Side-chain requirements of a nanobody interface with SseB

The site considered here on the bacterial protein SseB posed a mixed chemical problem. Its strands, helices and loops placed many acidic side chains among nonpolar ones, so a binder had to cover hydrophobic surface without stripping water from carboxylates or backbone groups and leaving them unpaired. Substitutions in a nanobody were tried in succession, each variant being built on and compared with the best design so far. All structures and outcomes were computed, and none was confirmed by experiment.

Target sequence: MADILPVQEVMIEQGSALLLSVPENKPDAVLDALTGVFKQHKPVRRAFWVMAAEKNNTVPDEPVLLIVLELNEEQEVDTVIRQAAEAAMEHLADGEHIDFCLLNPDENDGLTHFLTQHTQAFYQRRLGGWLRNAIPVTEA

Starting nanobody sequence: EVQLVESGGGLVQAGESLRLSCAASGSRYFMRESGWYRQPPGKQREGVAAIIYYPDEEYAESVKGRFAISKANAKNTVYLQMNSLRPEDTAVYYCKVRRFGRDYWGQGTQVTVSS

Predicted starting complex, target first:
Amino acid sequence: MADILPVQEVMIEQGSALLLSVPENKPDAVLDALTGVFKQHKPVRRAFWVMAAEKNNTVPDEPVLLIVLELNEEQEVDTVIRQAAEAAMEHLADGEHIDFCLLNPDENDGLTHFLTQHTQAFYQRRLGGWLRNAIPVTEA
Amino acid sequence: EVQLVESGGGLVQAGESLRLSCAASGSRYFMRESGWYRQPPGKQREGVAAIIYYPDEEYAESVKGRFAISKANAKNTVYLQMNSLRPEDTAVYYCKVRRFGRDYWGQGTQVTVSS
Repeated sequence: MADILPVQEVMIEQGSALLLSVPENKPDAVLDALTGVFKQHKPVRRAFWVMAAEKNNTVPDEPVLLIVLELNEEQEVDTVIRQAAEAAMEHLADGEHIDFCLLNPDENDGLTHFLTQHTQAFYQRRLGGWLRNAIPVTEA
Repeated sequence: EVQLVESGGGLVQAGESLRLSCAASGSRYFMRESGWYRQPPGKQREGVAAIIYYPDEEYAESVKGRFAISKANAKNTVYLQMNSLRPEDTAVYYCKVRRFGRDYWGQGTQVTVSS
């Protein structure tokens, strides 16, 4: 993508707004570490990344790396986030922050709409391993 | 903005337990860094327990073994379980959470421990 949209404003829950951006320079080291964790947790279906700051009526805050998870099992959330945060910390510089949240299933939610319409998940769980074992996989 | 609703404070006798709760608005945002602070009468506010870079936990020396911090991410809520309470634990207890690089504070809940 040659052209990264500047900061986009989206509305989320009651009266809250986020300022979102997807910078050209992806945080590949962090995303790769997170992918390694998510592969070990079947309930994780998709994961998205975005730089986000909460909007207020004053000077905007510095954006943080926000990881948004589609996850099917509530009891797994704490374990997944714990391991993900631990893995990500090895790749964050001093002063850099990472946050996590669950993907809101409401397609009208501003964050969900932005992520599903204007970005691609950096992690998506594929069909089970029986297909890979029976037929050679040519995908990366 | 994030709003924090604290509950669970009150008057108890020494040796009893209380559980404080701090619920943040919006059920889909996790309070990855969160903690409890307290202000005893006539003293400065001090840290009590924190979850820092989830799942790491830190405790003030005076409460180790007696207090436990925990979270329920699906409810966007942080708890402080306070066991074996002492009169010295009497204070206004405050919840703090960090979300999108910004700190938010609750209004405080009074805990009073009588001898």

Numbering is sequential along each chain and follows no antibody scheme. All substitutions were in the binder.

1. R28I replaced a CDR1 arginine that lay against target N104 and formed a salt bridge with target D109. The ranking hardly moved, and the substitution was not kept. Isoleucine met target I12, C101 and L111 instead, while binder Y29 and F30 lost some nonpolar contacts. The new packing may simply have offset what was given up.

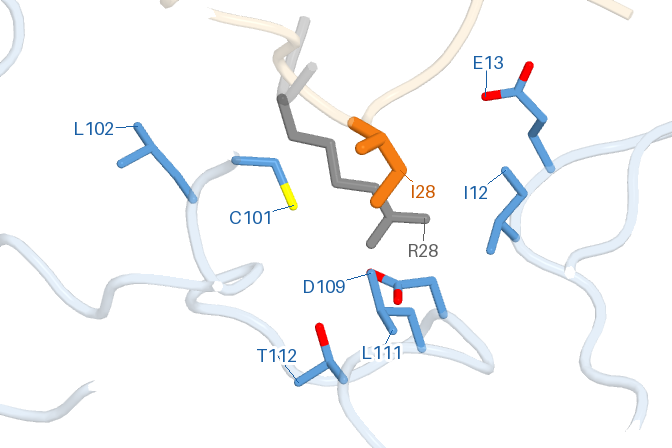
R28I near target I12, C101, D109 and L111, with the old side chain in gray, the new one in orange and target residues in blue. Throughout, dashed lines are the polar contacts of just the one model drawn; some don't hold up in repeat predictions, and the text doesn't count them.

2. F30I+F100L removed two aromatic rings. Binder F30 in CDR1 had touched target V77, I81 and F100 through L102, while binder F100 in CDR3 had touched target L18, E54 and L66. Computed binding went up, and both substitutions were carried forward. I30 met target L66 and D99, and L100 lay against target A52, A53, E54, V64 and D99, keeping a backbone hydrogen bond to the last. Smaller aliphatic groups may have fitted the strands better, although neither substitution could be credited separately.

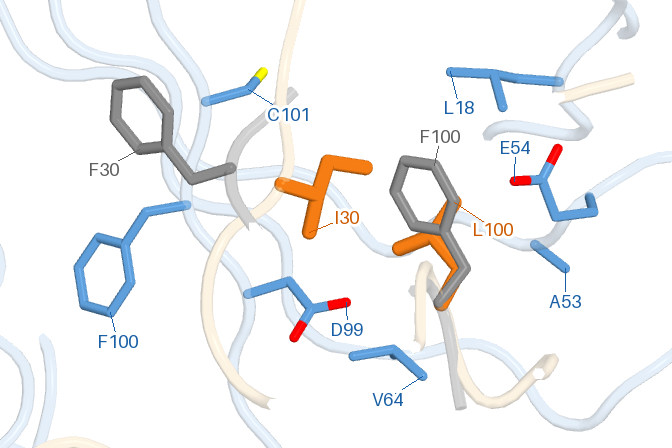
F30I+F100L with target L18, A53, E54, V64 and D99.

3. S27H+R32W changed two CDR1 residues. Binder S27 had only grazed target E13, whereas binder R32 had contacted target I98 and D99 and hydrogen-bonded to the backbone of the former. Predicted affinity was essentially unchanged, and neither was retained. H27 stayed peripheral, and W32 reached target I81 and A85, while binder R102 lost packing contacts. Nonpolar contact with the helix perhaps compensated for the losses.

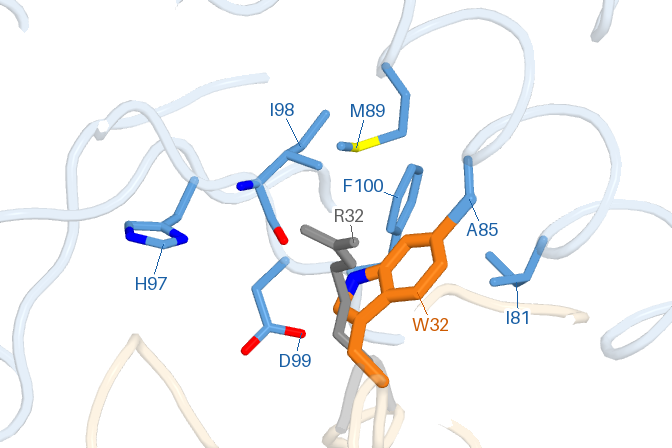
R32W with target I81, A85, I98 and D99.

4. Y29S+L100Y altered a CDR1 tyrosine in light contact with target F100 through L102, and the CDR3 leucine seated against target A52 through E54, V64 and D99. This variant ranked far lower and was discarded. S29 made little contact, Y100 touched target L18, E54 and L66 much as the original phenylalanine had, and binder Y54 and P55 lost contact with target R82. A bulky ring at binder position 100 may have shifted the interface, but removal of the Y29 ring could also have been responsible.

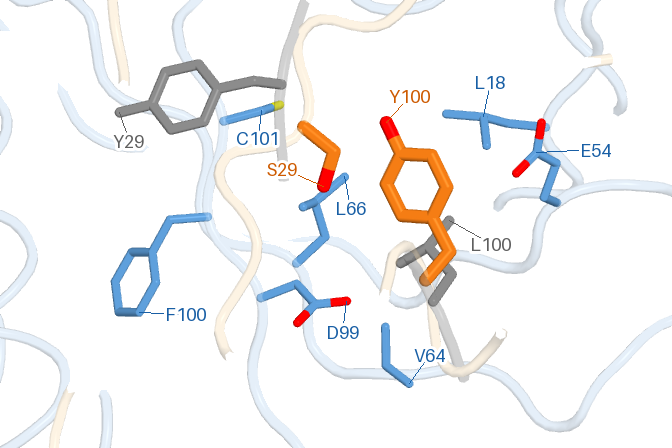
Y29S+L100Y with target L18, E54, L66, F100 and C101.

5. R99E reversed the charge of a CDR3 residue that formed a salt bridge with target E54. Predicted affinity decreased, so arginine stayed. The glutamate only brushed target D99. Although binder R102 gained a salt bridge to target E54, an additional carboxylate in this acidic region was probably repelled.

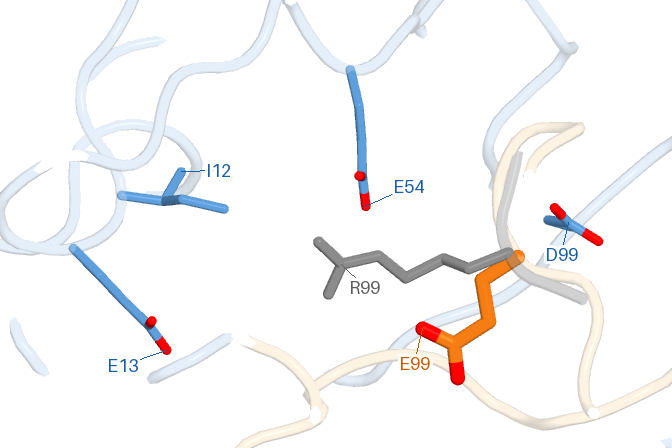
R99E with target I12, E13, E54 and D99.

6. G101R added a long cationic side chain in CDR3, where glycine had scarcely reached target V64. The calculation favored it, and it became the best design so far. R101 lay along target E62 and V64 and hydrogen-bonded to the backbone of target E62 and P63; binder Y29 also gained a hydrogen bond to target D99. Arginine plausibly suited this acidic loop because its methylene groups can cover nonpolar surface while its guanidinium donates to carbonyls.

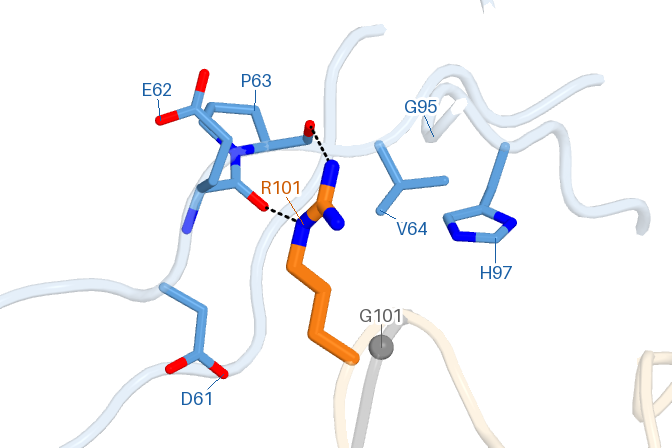
G101R with target D61, E62, P63 and V64.

7. L100V shortened the CDR3 leucine that contacted target A52 through E54, V64 and D99. Computed binding held level, and leucine was kept. Valine preserved most of these contacts, including the backbone hydrogen bond to target D99, and added target L18. The position apparently accepted either branched aliphatic residue.

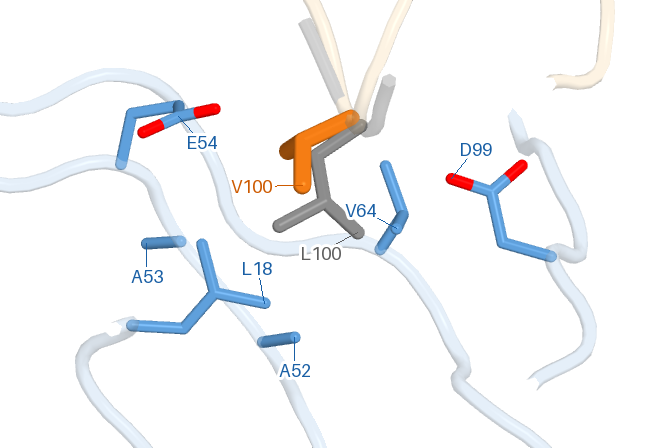
L100V with target L18, A53, E54, V64 and D99.

8. Y53N+D56R modified CDR2, where binder Y53 touched target A85 and hydrogen-bonded to the backbone of target I98, and binder D56 had no persistent partner. The variant ranked about the same and was set aside. N53 only skimmed target M89, and R56 did not engage the target. New packing by binder Y29 and Y54 may have balanced the lost hydrogen bonds, and added positive charge away from the interface brought no evident benefit.

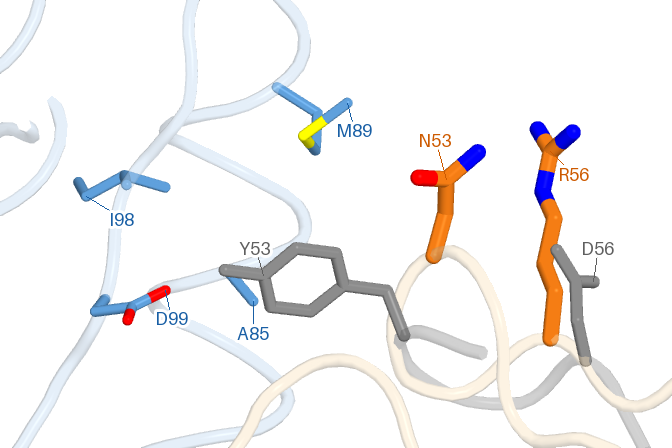
Y53N+D56R with target A85, M89, I98 and D99.

9. R99Y put a neutral aromatic residue in place of the CDR3 arginine, which now formed salt bridges with target E13 and E54. The substitution was disfavored by the calculation and dropped. Tyrosine rested against target D99 but could replace neither ion pair, and binder Y29 lost its contacts with that aspartate. Together with R99E, this suggested that the position needed a positive charge, beyond merely avoiding a negative one.

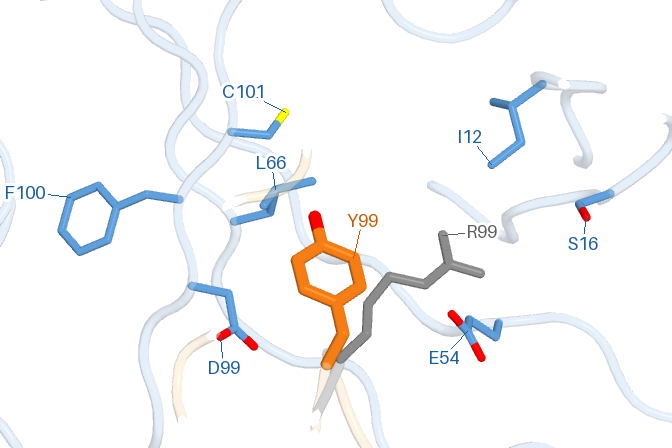
R99Y with target S16, E54, L66 and D99.

10. R98T replaced a CDR3 arginine that made no sustained contact with the target. The variant ranked higher, and T98 was carried forward. Threonine likewise stayed out of contact. Elsewhere, hydrogen bonds appeared between binder E1 and target G15 and between binder R99 and target S16, while that from binder R101 to target P63 was lost. An indirect effect on loop shape was possible, but the contacts did not clearly explain the gain.

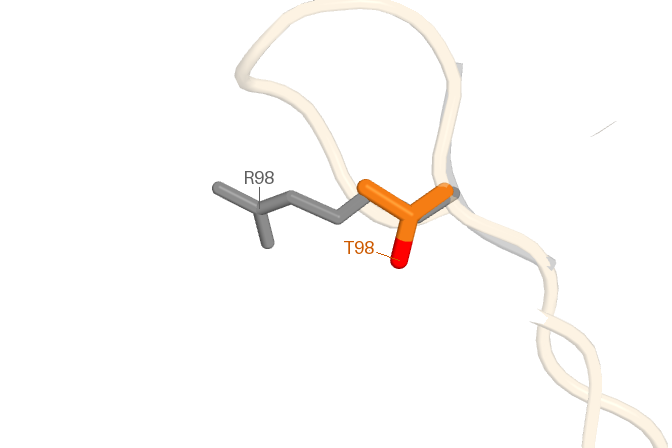
R98T, with no target residue near enough to be drawn.

11. R28G removed the side chain of a CDR1 residue that now leaned on target L102, paired with its backbone, and hydrogen-bonded to the backbone of target L103. The calculation showed no clear preference, so the best design so far stood. Glycine kept the backbone pairing with target L102, and binder Y29 gained contact with target I12. The arginine side chain thus seemed dispensable, as it had with R28I.

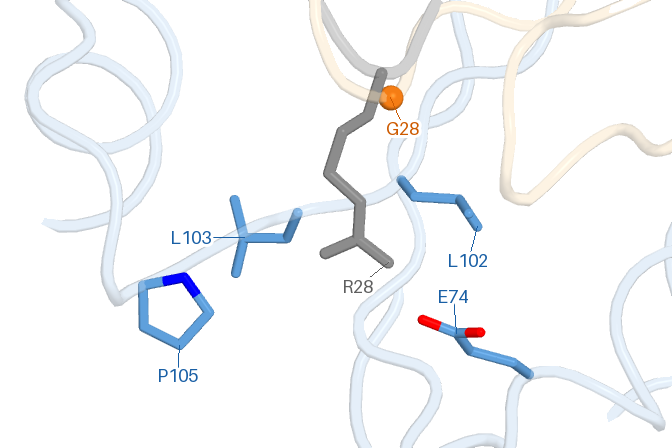
R28G with target E74, L102, L103 and P105.

12. R28G+P55V combined the same truncation beside target L102 and L103 with replacement of a CDR2 proline that rested on target R82. Predicted affinity increased, and both substitutions were adopted. G28 again kept its backbone pairing, while V55 contacted target R82 and E86 and made a backbone hydrogen bond to the former. Since R28G alone had been neutral, the gain pointed to P55V, at least alongside G28. Replacing proline frees a backbone amide and relaxes the chain, which may have let CDR2 settle against the helix.

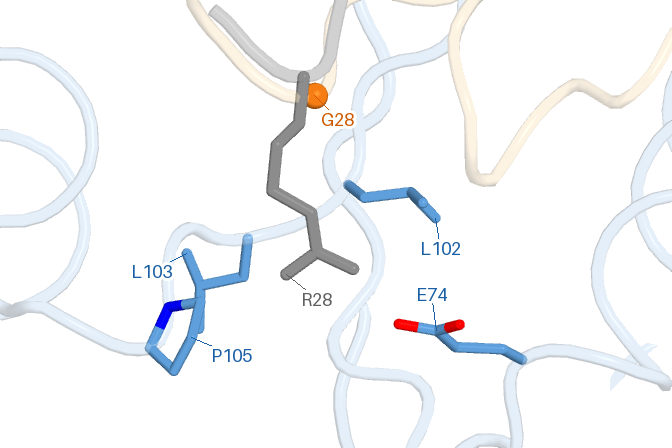
R28G in the R28G+P55V variant, with target E74, L102, L103 and P105.

13. R32E inverted the charge of a CDR1 residue that lay against target H97 and formed a salt bridge with target D99. Computed binding went down, and the variant was rejected. E32 sat close to the target D99 carboxylate, and binder Y54 lost its hydrogen bond to the backbone of target F100. Exchanging attraction for repulsion was the likely cost, since uncharged tryptophan had been tolerated here in an earlier double substitution.

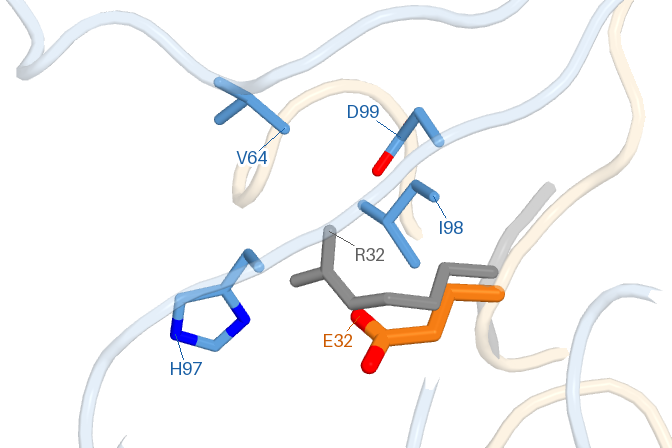
R32E with target V64, H97, I98 and D99.

14. Y53N, this time alone, reduced the CDR2 side chain that now touched target M89. Predicted affinity stayed about where it was, and tyrosine remained. Asparagine still reached target M89, although binder V55 and R101 lost hydrogen bonds to target R82 and G95, respectively. The aromatic ring appeared not to be essential.

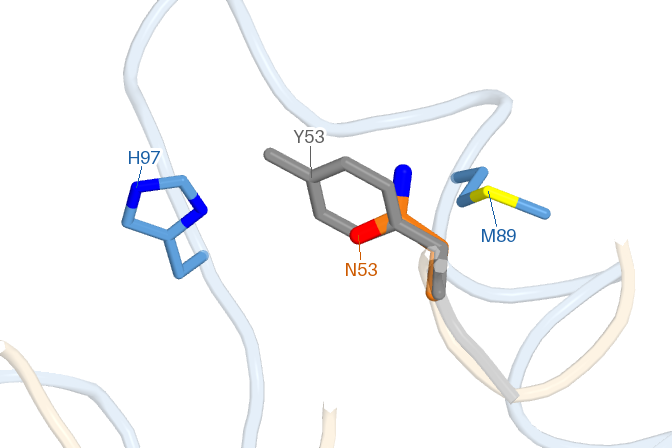
Y53N with target M89 and H97.

15. R102T replaced a CDR3 arginine that contacted target E54 and formed a salt bridge with target D61. The variant ranked level with the best design so far and was not taken forward. Threonine made only glancing contact with either residue. The salt bridge evidently contributed little, perhaps because an ion pair on a loop competes with hydration.

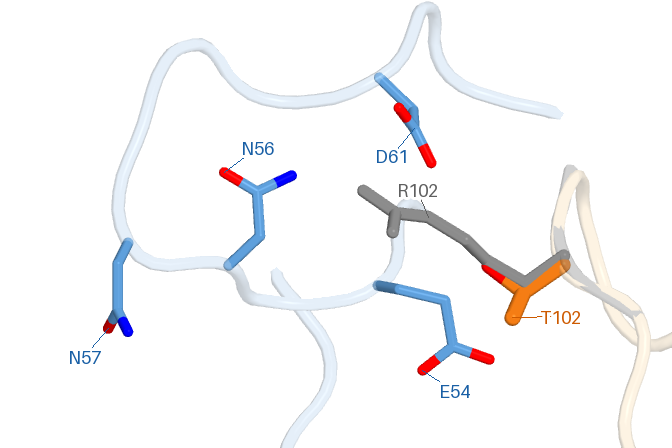
R102T with target E54, N56, N57 and D61.

16. Y53H+Y54W exchanged adjacent CDR2 tyrosines. Binder Y53 had touched target M89, while binder Y54 had covered target I81, A85 and F100 and hydrogen-bonded to the backbone of the last. The calculation disfavored the pair, and both tyrosines stayed. H53 still met target M89; W54 contacted target A85, I98 and F100 but lacked the hydrogen bond. Given the tolerance for Y53N, a poorer fit of the larger indole was the likelier cause, though it was not isolated.

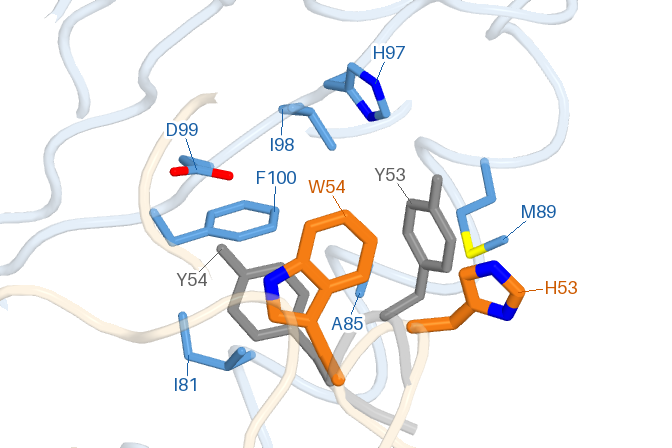
Y53H+Y54W with target I81, A85, M89, I98 and F100.

17. G28I+R101S changed the CDR1 glycine paired with the backbone of target L102, and the CDR3 arginine that lay along target E62 and V64 and hydrogen-bonded to the backbone of target E62 and G95. The variant ranked lower and was not kept. I28 touched target C101 without the backbone pairing. S101 met target D61 and kept the bond to target E62, but no longer reached target V64 or G95. Losing the arginine's reach would agree with the G101R result, although either substitution could have contributed.

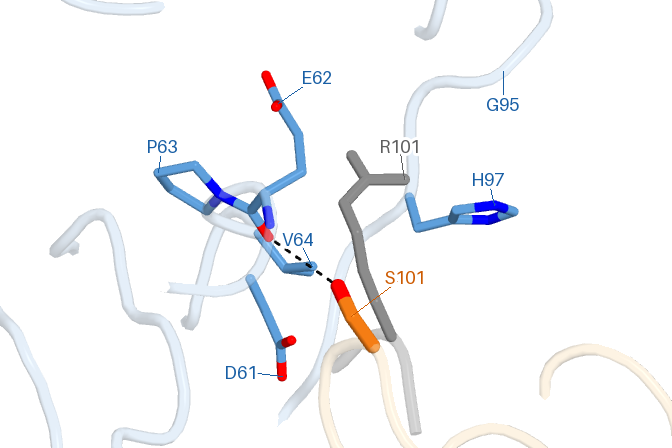
R101S with target D61, E62, V64 and G95.

The best design overall was variant 12, which carried R28G+F30I+P55V+R98T+F100L+G101R. It ranked far higher than the starting nanobody, and its interface was predicted with confidence.

Final nanobody sequence: EVQLVESGGGLVQAGESLRLSCAASGSGYIMRESGWYRQPPGKQREGVAAIIYYVDEEYAESVKGRFAISKANAKNTVYLQMNSLRPEDTAVYYCKVTRLRRDYWGQGTQVTVSS

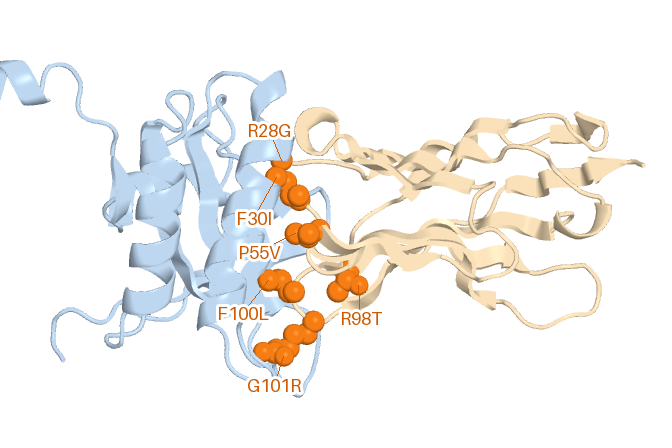
The whole final complex, with the target in pale blue, the binder in pale orange and side chains that differ from the start as orange spheres.

Against this target, the predictions favored positive charge placed beside specific partners: binder R99 at target E13 and E54, binder R32 at target D99, and binder R101 at the backbone of target E62 and G95. Arginine was not useful everywhere, being replaceable at binder positions 28 and 102 and outranked by threonine at 98.

For packing, the predictions favored branched aliphatic residues, with binder I30 and L100 (or V100) against the strands and binder V55 against the helix. Binder Y29 and Y54 combined ring contacts with hydrogen bonds, and the backbone of binder G28 and I30 paired with that of target L102 and F100, respectively. Binder position 53 tolerated a smaller polar residue.

The calculations argued most directly against acidic residues at binder positions 32 and 99, and against giving up the positive charge at 99. On the less certain evidence of paired substitutions, they also disfavored serine at binder position 29 or 101, tryptophan at 54 and an aromatic ring at 100.